# Swapping residues in a minibinder for Clostridium YyaC

The target is the putative sporulation protein YyaC from Clostridium.

Target sequence: MLSLSVYYEDEDASIKLGKFIKEIININEKVIIVCIGTDKYICDCLGPLVGSLLVDSKIPLNVYGVLNNPIHSINFEETTKEIINLYPDYKIIAIDGYLGNEEEIGYIHFGEGGINPGAAVYKKHSPIGDYAIKAVIQNVEVSDYLLKLPIRLRYIFKIATIIRDAFKYAYEI

Starting binder: MIAFMVLVGDEPVNIGYLFDLFMKENGDNEDVTVQEFKDFVKEQMKDSKNKELVDKAMKLIDKRWDDFKEWYKDMKQ

Structure prediction before any mutation:
Amino acid sequence: MLSLSVYYEDEDASIKLGKFIKEIININEKVIIVCIGTDKYICDCLGPLVGSLLVDSKIPLNVYGVLNNPIHSINFEETTKEIINLYPDYKIIAIDGYLGNEEEIGYIHFGEGGINPGAAVYKKHSPIGDYAIKAVIQNVEVSDYLLKLPIRLRYIFKIATIIRDAFKYAYEI
Amino acid sequence: MIAFMVLVGDEPVNIGYLFDLFMKENGDNEDVTVQEFKDFVKEQMKDSKNKELVDKAMKLIDKRWDDFKEWYKDMKQ
Repeated sequence: MLSLSVYYEDEDASIKLGKFIKEIININEKVIIVCIGTDKYICDCLGPLVGSLLVDSKIPLNVYGVLNNPIHSINFEETTKEIINLYPDYKIIAIDGYLGNEEEIGYIHFGEGGINPGAAVYKKHSPIGDYAIKAVIQNVEVSDYLLKLPIRLRYIFKIATIIRDAFKYAYEI
Repeated sequence: MIAFMVLVGDEPVNIGYLFDLFMKENGDNEDVTVQEFKDFVKEQMKDSKNKELVDKAMKLIDKRWDDFKEWYKDMKQ
């Protein structure tokens, strides 16, 4: 299983990630991007921020999950089922912010497999994505008060910019 | 989608996602109880071999029950 991890402050993070996307995805394939999160909480806005940045960059792909129309926990099941049904022949790259261990904070992980918030659940639910980009925003140990933590938008924006620029590199725009 | 994530080892579970599923199965009925949600989560995780993860999830639900309900209302606005 091929994967890549880059640190958002590395000077060549976007180029490394973009090269990997270009080699693994075969960008001539039918691809859509699905961004997950909401701007109601800064800690959870990475996905729709990336989505809006991608649309603004005029990437030649359909992008779902933007600031004005986010895909989040309340509409996730319905929206992801609709997307899968509309695009049965497309590869899907899902993008979401994550929590992780202390040493993972600020890392952007690209890999095979989608995003499945119910992975520990016995009953099958609709994961989204053939590939996922998972950016570790903060330590999972602060989950109890994450929504009240003063996470800086500039931090999320830096990570979102790395991901947006990686796609620009991969799609030569 | 990171609200109320619990992690033991490399195995995460998003309890906020599970709360949305629970509320939808109950028709968004606001009269749900913490025990009903705990029972739902136990059923959803019944095949999990990570007993510590299940225990952490139950403790989070007990500790943050009012916060789940407030968060859910906020997200639906």

All structures and binding effects described here are predicted by computation, and none has been measured.

## Round 1: Leu7→Arg/Asp74→Thr

What do these swaps in the binder's first strand and third helix do?

Prediction: The pair is beneficial and becomes the current lead. Leu7 touched target Val140, whereas arginine reaches a salt bridge with target Glu104 and hydrogen-bonds to the target's Leu99 backbone. Thr74 keeps a backbone hydrogen bond to target Lys40 and rests against target Tyr41 instead of hydrogen-bonding to it. The charge pairing plausibly helps, but neither swap is tested alone.

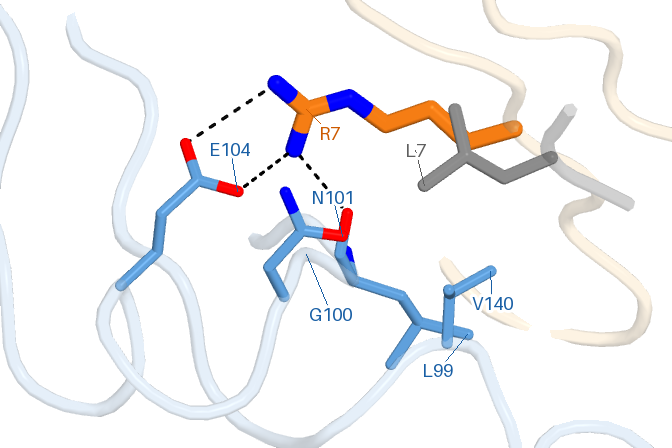
Leu7→Arg near target Leu99, Glu104 and Val140, with the old side chain gray, the new one orange and target residues blue. These views use one predicted model apiece and draw its polar contacts as dashes; only those that persist from model to model count as bonds in the text.

## Round 2: Leu21→Tyr/Leu53→Phe

How do aromatics fare in the first and third helices?

Prediction: The modelled interface deteriorates sharply, and both swaps are dropped. Leu21 grazed target His125, but tyrosine finds no stable partner. Phe53 trades a marginal contact with target Ala120 for packing against target Val121. Binder Met1, Ile2 and Arg7 each lose a contact, suggesting that the added bulk shifts the fit.

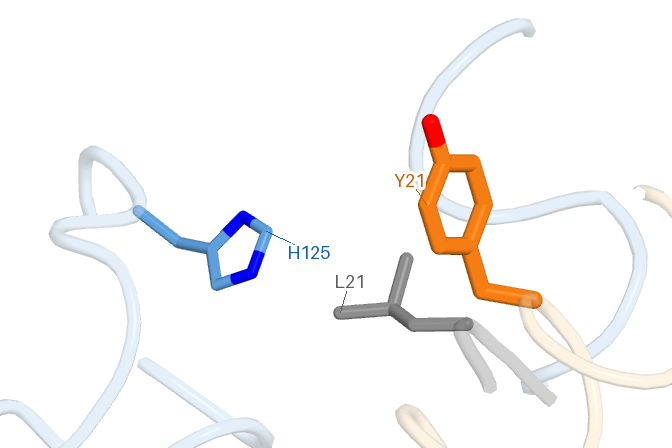
Leu21→Tyr beside target His125.

## Round 3: Tyr17→Glu

Can an acid replace this first-helix aromatic?

Prediction: It is strongly deleterious and is discarded. Tyr17 lies against target Phe76, Pro117, Gly118 and His125, hydrogen-bonding to target Glu77 and His125. With glutamate, no reliable binding arrangement emerges. Losing the ring and bringing negative charge near Glu77 are likely causes.

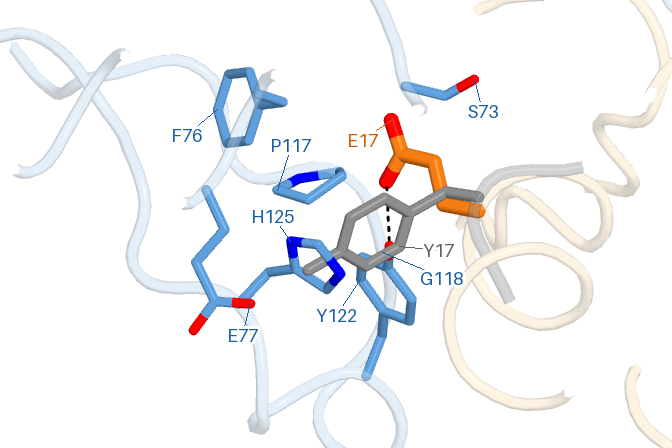
Tyr17→Glu with target Phe76, Glu77, Pro117 and His125.

## Round 4: Tyr17→Ile/Leu18→Lys

What about isoleucine there, with lysine next door?

Prediction: The variant comes out far behind the current lead, which stays. The complex cannot be modelled with confidence. Isoleucine lacks tyrosine's flat ring, and lysine puts charge where Leu18 met hydrophobic target Val121. Either could be responsible.

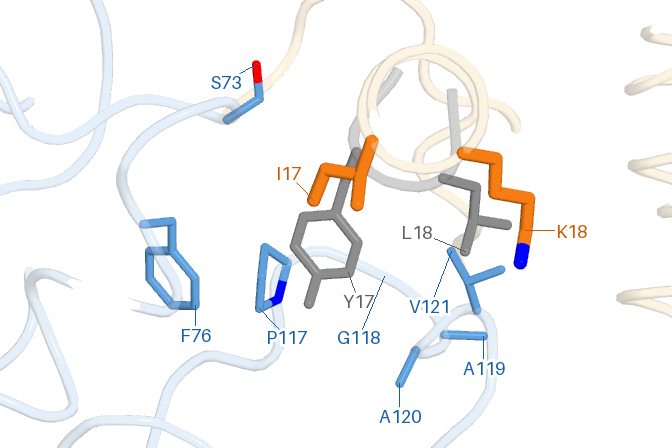
Tyr17→Ile/Leu18→Lys with target Phe76, Pro117 and Val121.

## Round 5: Tyr17→Gly/Leu18→Val

What if both side chains shrink?

Prediction: This is strongly deleterious and is set aside. The binder's placement becomes uncertain. Glycine offers no side chain to target Phe76 and Pro117 and tends to destabilize helices, while valine may fall short of target Val121.

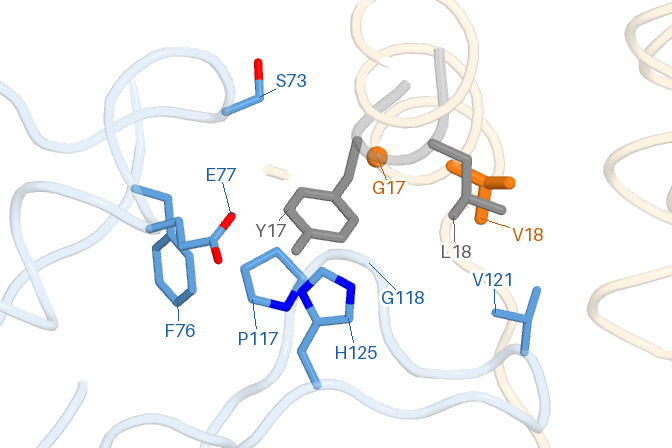
Tyr17→Gly/Leu18→Val with target Phe76, Pro117 and Val121.

## Round 6: Arg64→Glu

What does a charge reversal in the third helix do?

Prediction: The modelled interface deteriorates greatly, so arginine stays. Arg64 lay against target Asp144 and hydrogen-bonded to the target backbone at Ser143 and Asp144. Glutamate cannot donate those bonds and pairs with target Lys148 instead. Binder Met5 loses its bond to Ser143 and binder Arg7 its salt bridge, so the new pairing apparently comes with a costly shift.

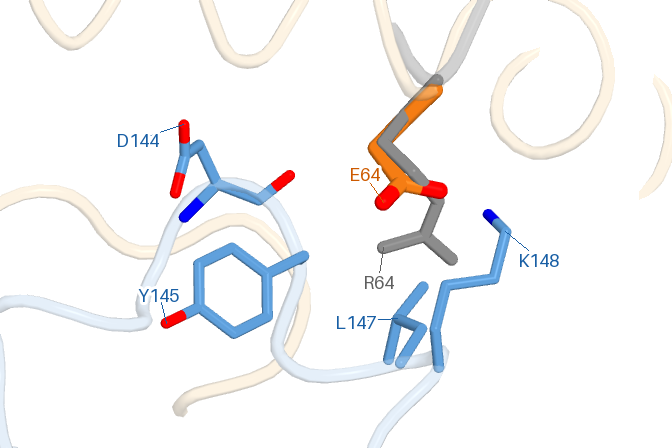
Arg64→Glu near target Asp144 and Lys148, with the old binder laid onto the new pose.

## Round 7: Met75→Arg

Does the end of the third helix accept a positive charge?

Prediction: The swap comes out far behind and is dropped. Met75 nestles among target Thr38, Tyr41, His72 and Ile74, with a backbone bond to target Lys40. Arginine yields no trustworthy complex, probably because its charged tip suits this largely nonpolar site poorly.

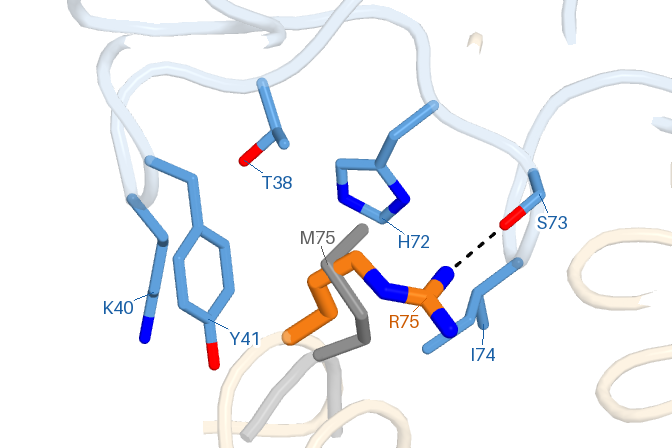
Met75→Arg among target Thr38, Tyr41, His72 and Ile74.

## Round 8: Asp47→Glu

Does lengthening this loop acid matter?

Prediction: The swap is neutral, and the current lead is unchanged. Both acids rest against target Tyr122, so the site seems to tolerate either length.

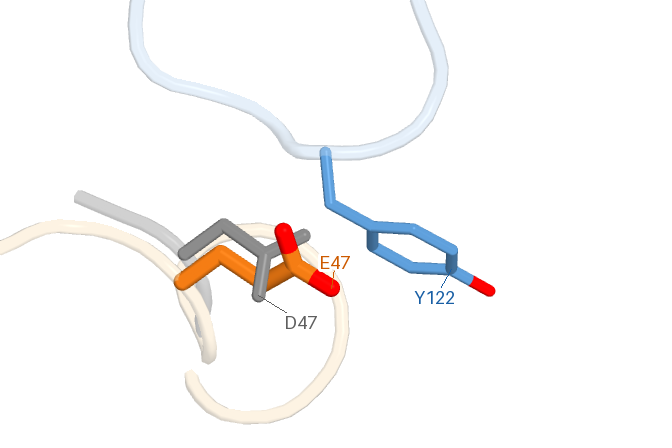
Asp47→Glu beside target Tyr122.

## Round 9: Tyr17→Trp/Arg64→His

How do different rings and hydrogen-bond donors fare at these helix positions?

Prediction: The pair is deleterious and is not kept. Trp17 retains tyrosine's packing and adds target His72 and Ser73, but loses the bond to target Glu77. His64 still bonds to target Asp144, though not to Ser143. Binder Met1 loses contact with target Ile36, Ser73 and Phe76. The larger ring may crowd it out, although the swaps' effects cannot be separated.

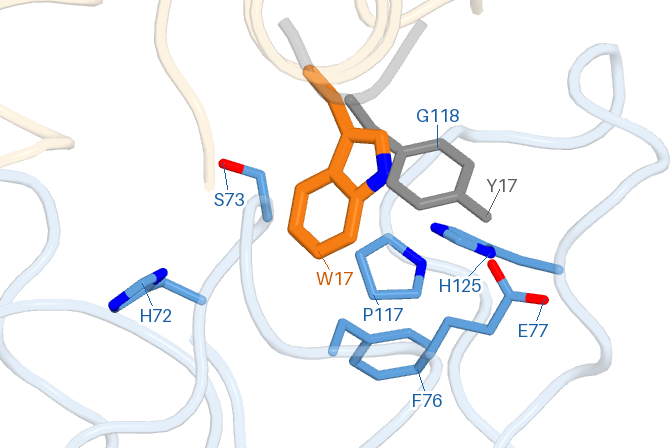
Tyr17→Trp with target His72, Ser73, Phe76 and Pro117.

## Round 10: Gln77→Ser

What happens when the binder's last side chain is shortened?

Prediction: The design comes out level with the current lead, which stays. Both residues bond to target Lys40 through their backbone, which probably makes the side chain unimportant.

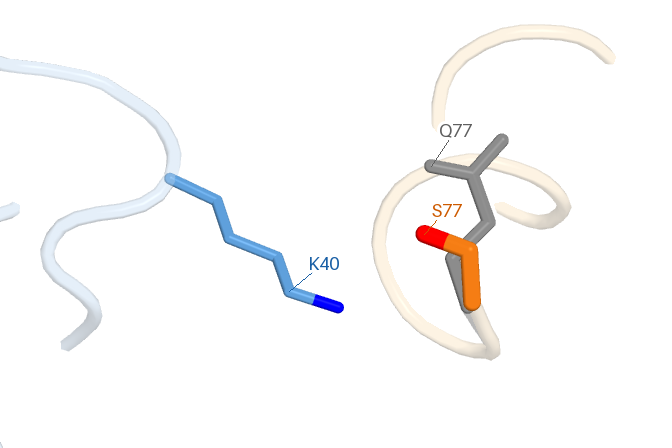
Gln77→Ser beside target Lys40.

## Round 11: Met5→Pro

Can the first strand take a proline?

Prediction: It is strongly deleterious, so methionine remains. Met5 touched target Tyr98 and Leu99. Proline keeps Leu99 and the backbone bond to target Ser143, but exchanges Tyr98 for packing against target Val140 and Ser143. Binder Arg7 loses its salt bridge and binder Asn14 its backbone bond to target Pro117, suggesting that proline's rigid ring distorts the strands.

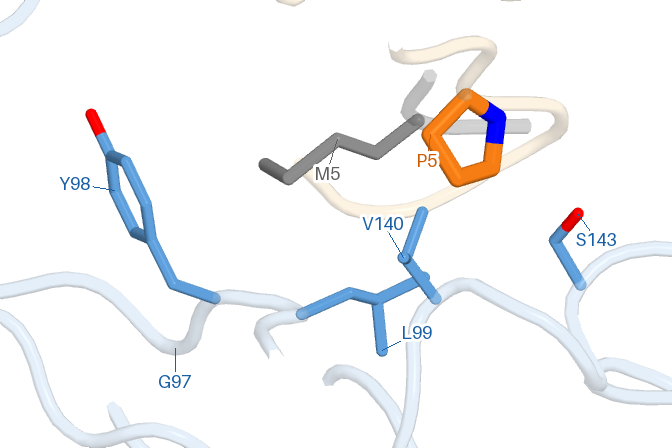
Met5→Pro with target Tyr98, Leu99, Val140 and Ser143.

## Round 12: Met1→Phe/Asn14→Ile

What do these swaps at the N-terminus and in the second strand do?

Prediction: The pair comes out far behind and is discarded. No dependable docking is found. Met1 fits among target Ile36, Ser73, Phe76 and Pro117, with backbone bonds to target Asp44 and Asp96, while Asn14 pairs its backbone with Pro117. Phenylalanine may be too rigid for that pocket, or branched isoleucine may disturb the pairing.

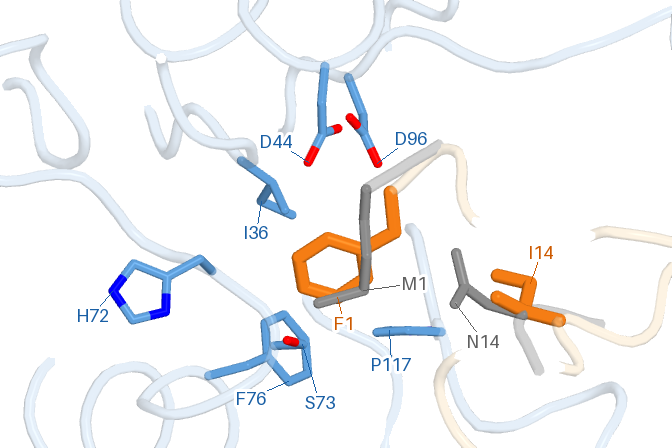
Met1→Phe/Asn14→Ile with target Ile36, Phe76 and Pro117.

## Round 13: Tyr17→Val/Ser48→Tyr

What if the first helix gives up a tyrosine and a loop gains one?

Prediction: The modelled interface deteriorates markedly, and neither swap is kept. Val17 touches only target His125. Tyr48 reaches target Val121, where serine merely brushed target Ala120, but binder Ile2 loses target Asp44 and Gly97. The new loop contact apparently cannot offset these losses.

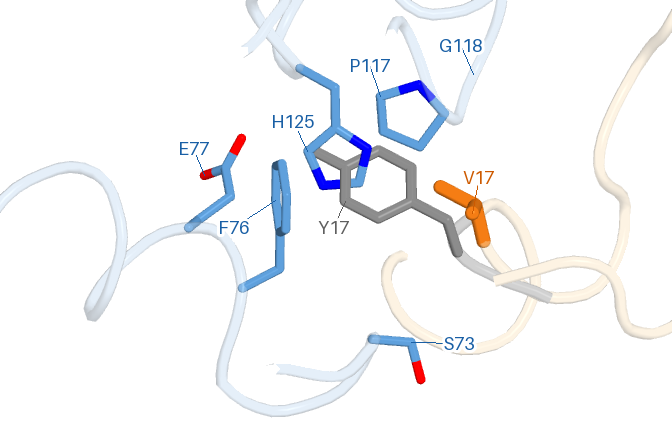
Tyr17→Val with target Phe76, Pro117 and His125.

## Round 14: Arg7→Glu

How does the first strand respond to a charge reversal?

Prediction: The effect is strongly deleterious, and arginine is retained. The binder has no convincing position on the target. Glutamate cannot donate the bond to the target's Leu99 backbone and would likely repel target Glu104, a problem the original leucine did not have.

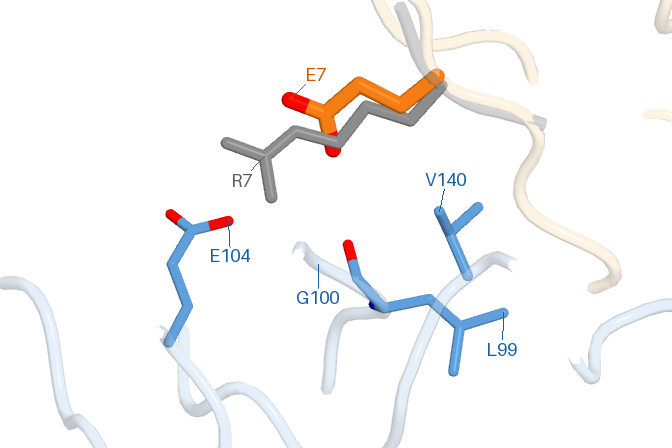
Arg7→Glu near target Leu99 and Glu104, with the variant laid onto the earlier design's pose.

## Round 15: Lys63→Arg/Asp67→Trp

Is there room for larger residues along the third helix?

Prediction: This variant falls far behind the current lead and is dropped. Its modelled complex is unreliable. Lys63 formed a salt bridge with target Asp144, and Asp67 lightly touched target Asp144 and Lys148. Arginine preserves the charge, making bulky tryptophan the likelier cause, though neither is tested alone.

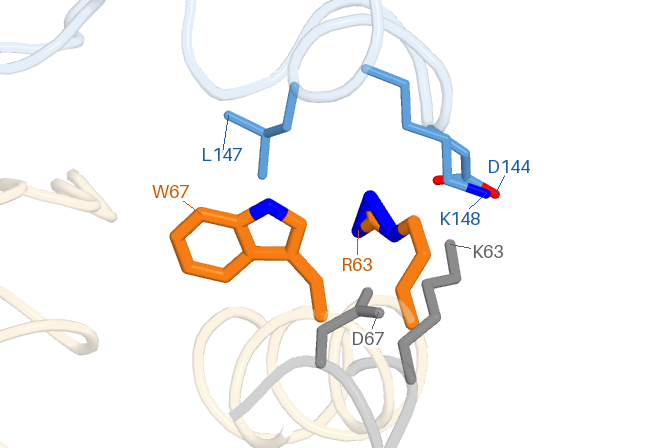
Lys63→Arg/Asp67→Trp with target Asp144, Leu147 and Lys148.

## Round 16: Phe4→Leu/Tyr17→Lys

What follows from replacing aromatics in the opening loop and first helix?

Prediction: The pair is strongly deleterious and is left out. No binding mode is well supported. Phe4 rested against target Leu147, which leucine might cover less well. Lys17 could in principle pair with target Glu77, but lacks a ring to lay against target Phe76 and Pro117.

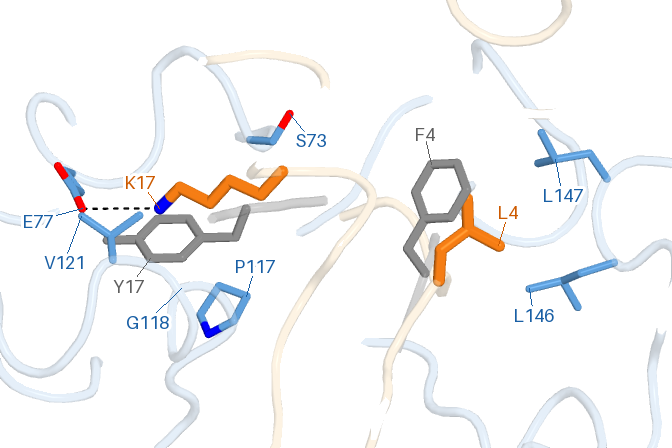
Phe4→Leu/Tyr17→Lys with target Glu77, Pro117 and Leu147.

## Round 17: Asp20→Ser

What does a small, uncharged residue do at this first-helix position?

Prediction: The modelled interface improves greatly, and this becomes the current lead. Asp20 pressed against hydrophobic target Ile74. Serine instead hydrogen-bonds to the target's Ser73 backbone, and binder Lys24 now lies against Ile74. Removing a charge from that surface probably helps. Binder Tyr17 loses its hydrogen bonds, suggesting that its ring matters more than its hydroxyl.

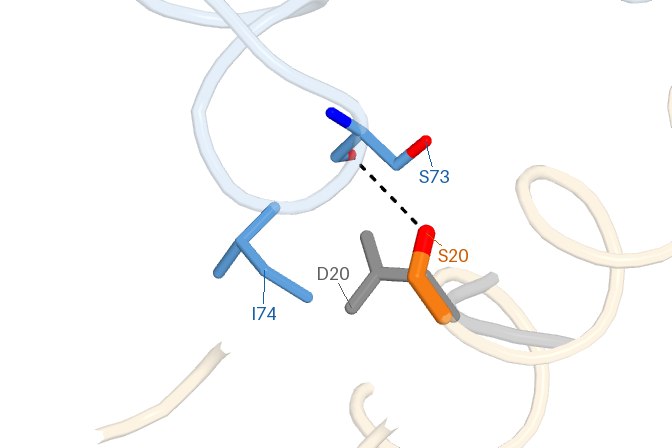
Asp20→Ser beside target Ser73 and Ile74.

## Round 18: Leu60→Met

Does a more flexible hydrophobic residue in the third helix change anything?

Prediction: The swap is neutral and is not carried forward. Contact moves from target Asp144 to neighbouring Ser143, apparently an even trade.

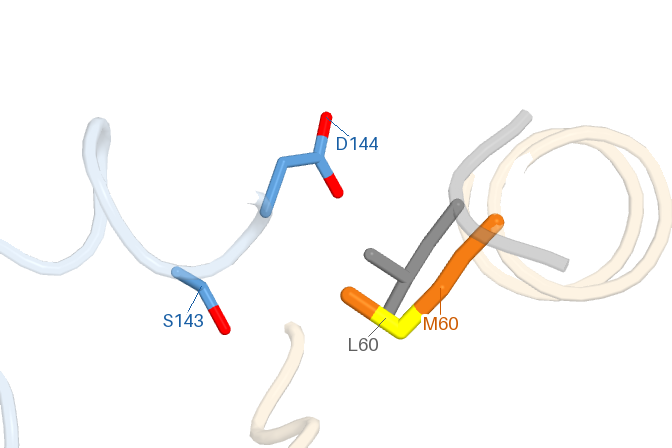
Leu60→Met with target Ser143 and Asp144.

## The final design

The best design carries Leu7→Arg/Asp20→Ser/Asp74→Thr. It comes out far ahead of the start in the prediction, with a confidently modelled interface.

Final binder: MIAFMVRVGDEPVNIGYLFSLFMKENGDNEDVTVQEFKDFVKEQMKDSKNKELVDKAMKLIDKRWDDFKEWYKTMKQ

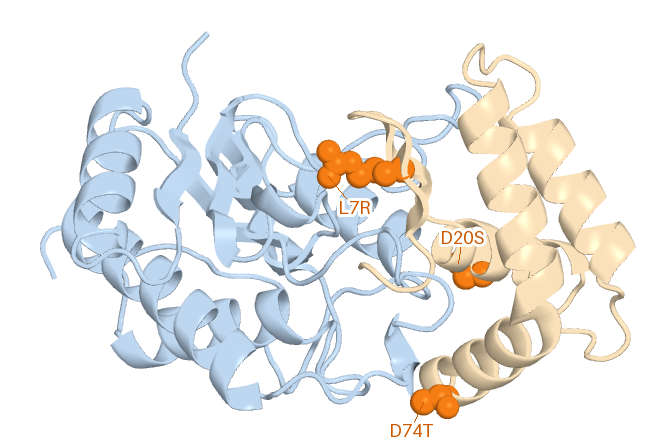
The whole final complex, with the target pale blue, the binder pale orange and side chains that differ from the start as orange spheres.

## What this target wants from a binder

The predictions favor nonpolar anchors: binder Met1 near target Ile36 and Phe76, Met5 against target Tyr98 and Leu99, and Met75 between target Tyr41 and Ile74. Binder Ile2 and Trp71 also make broad contact, but are never varied. At binder position 17 they favor tyrosine against target Phe76 and Pro117. Every variant replacing it falls behind, though only glutamate is tested alone.

Among polar residues, they favor binder Arg7 facing target Glu104, positive residues at binder positions 63 and 64 beside target Asp144, and a small, neutral hydrogen-bonding residue at binder position 20 by the target's Ser73 backbone. Binder positions 47, 60 and 77 tolerate the mild swaps tried.

The predictions disfavor acids at binder positions 7, 17, 20 and 64, arginine at 75 and proline at 5. Large aromatics added at marginal contacts also fare badly, though always alongside another swap.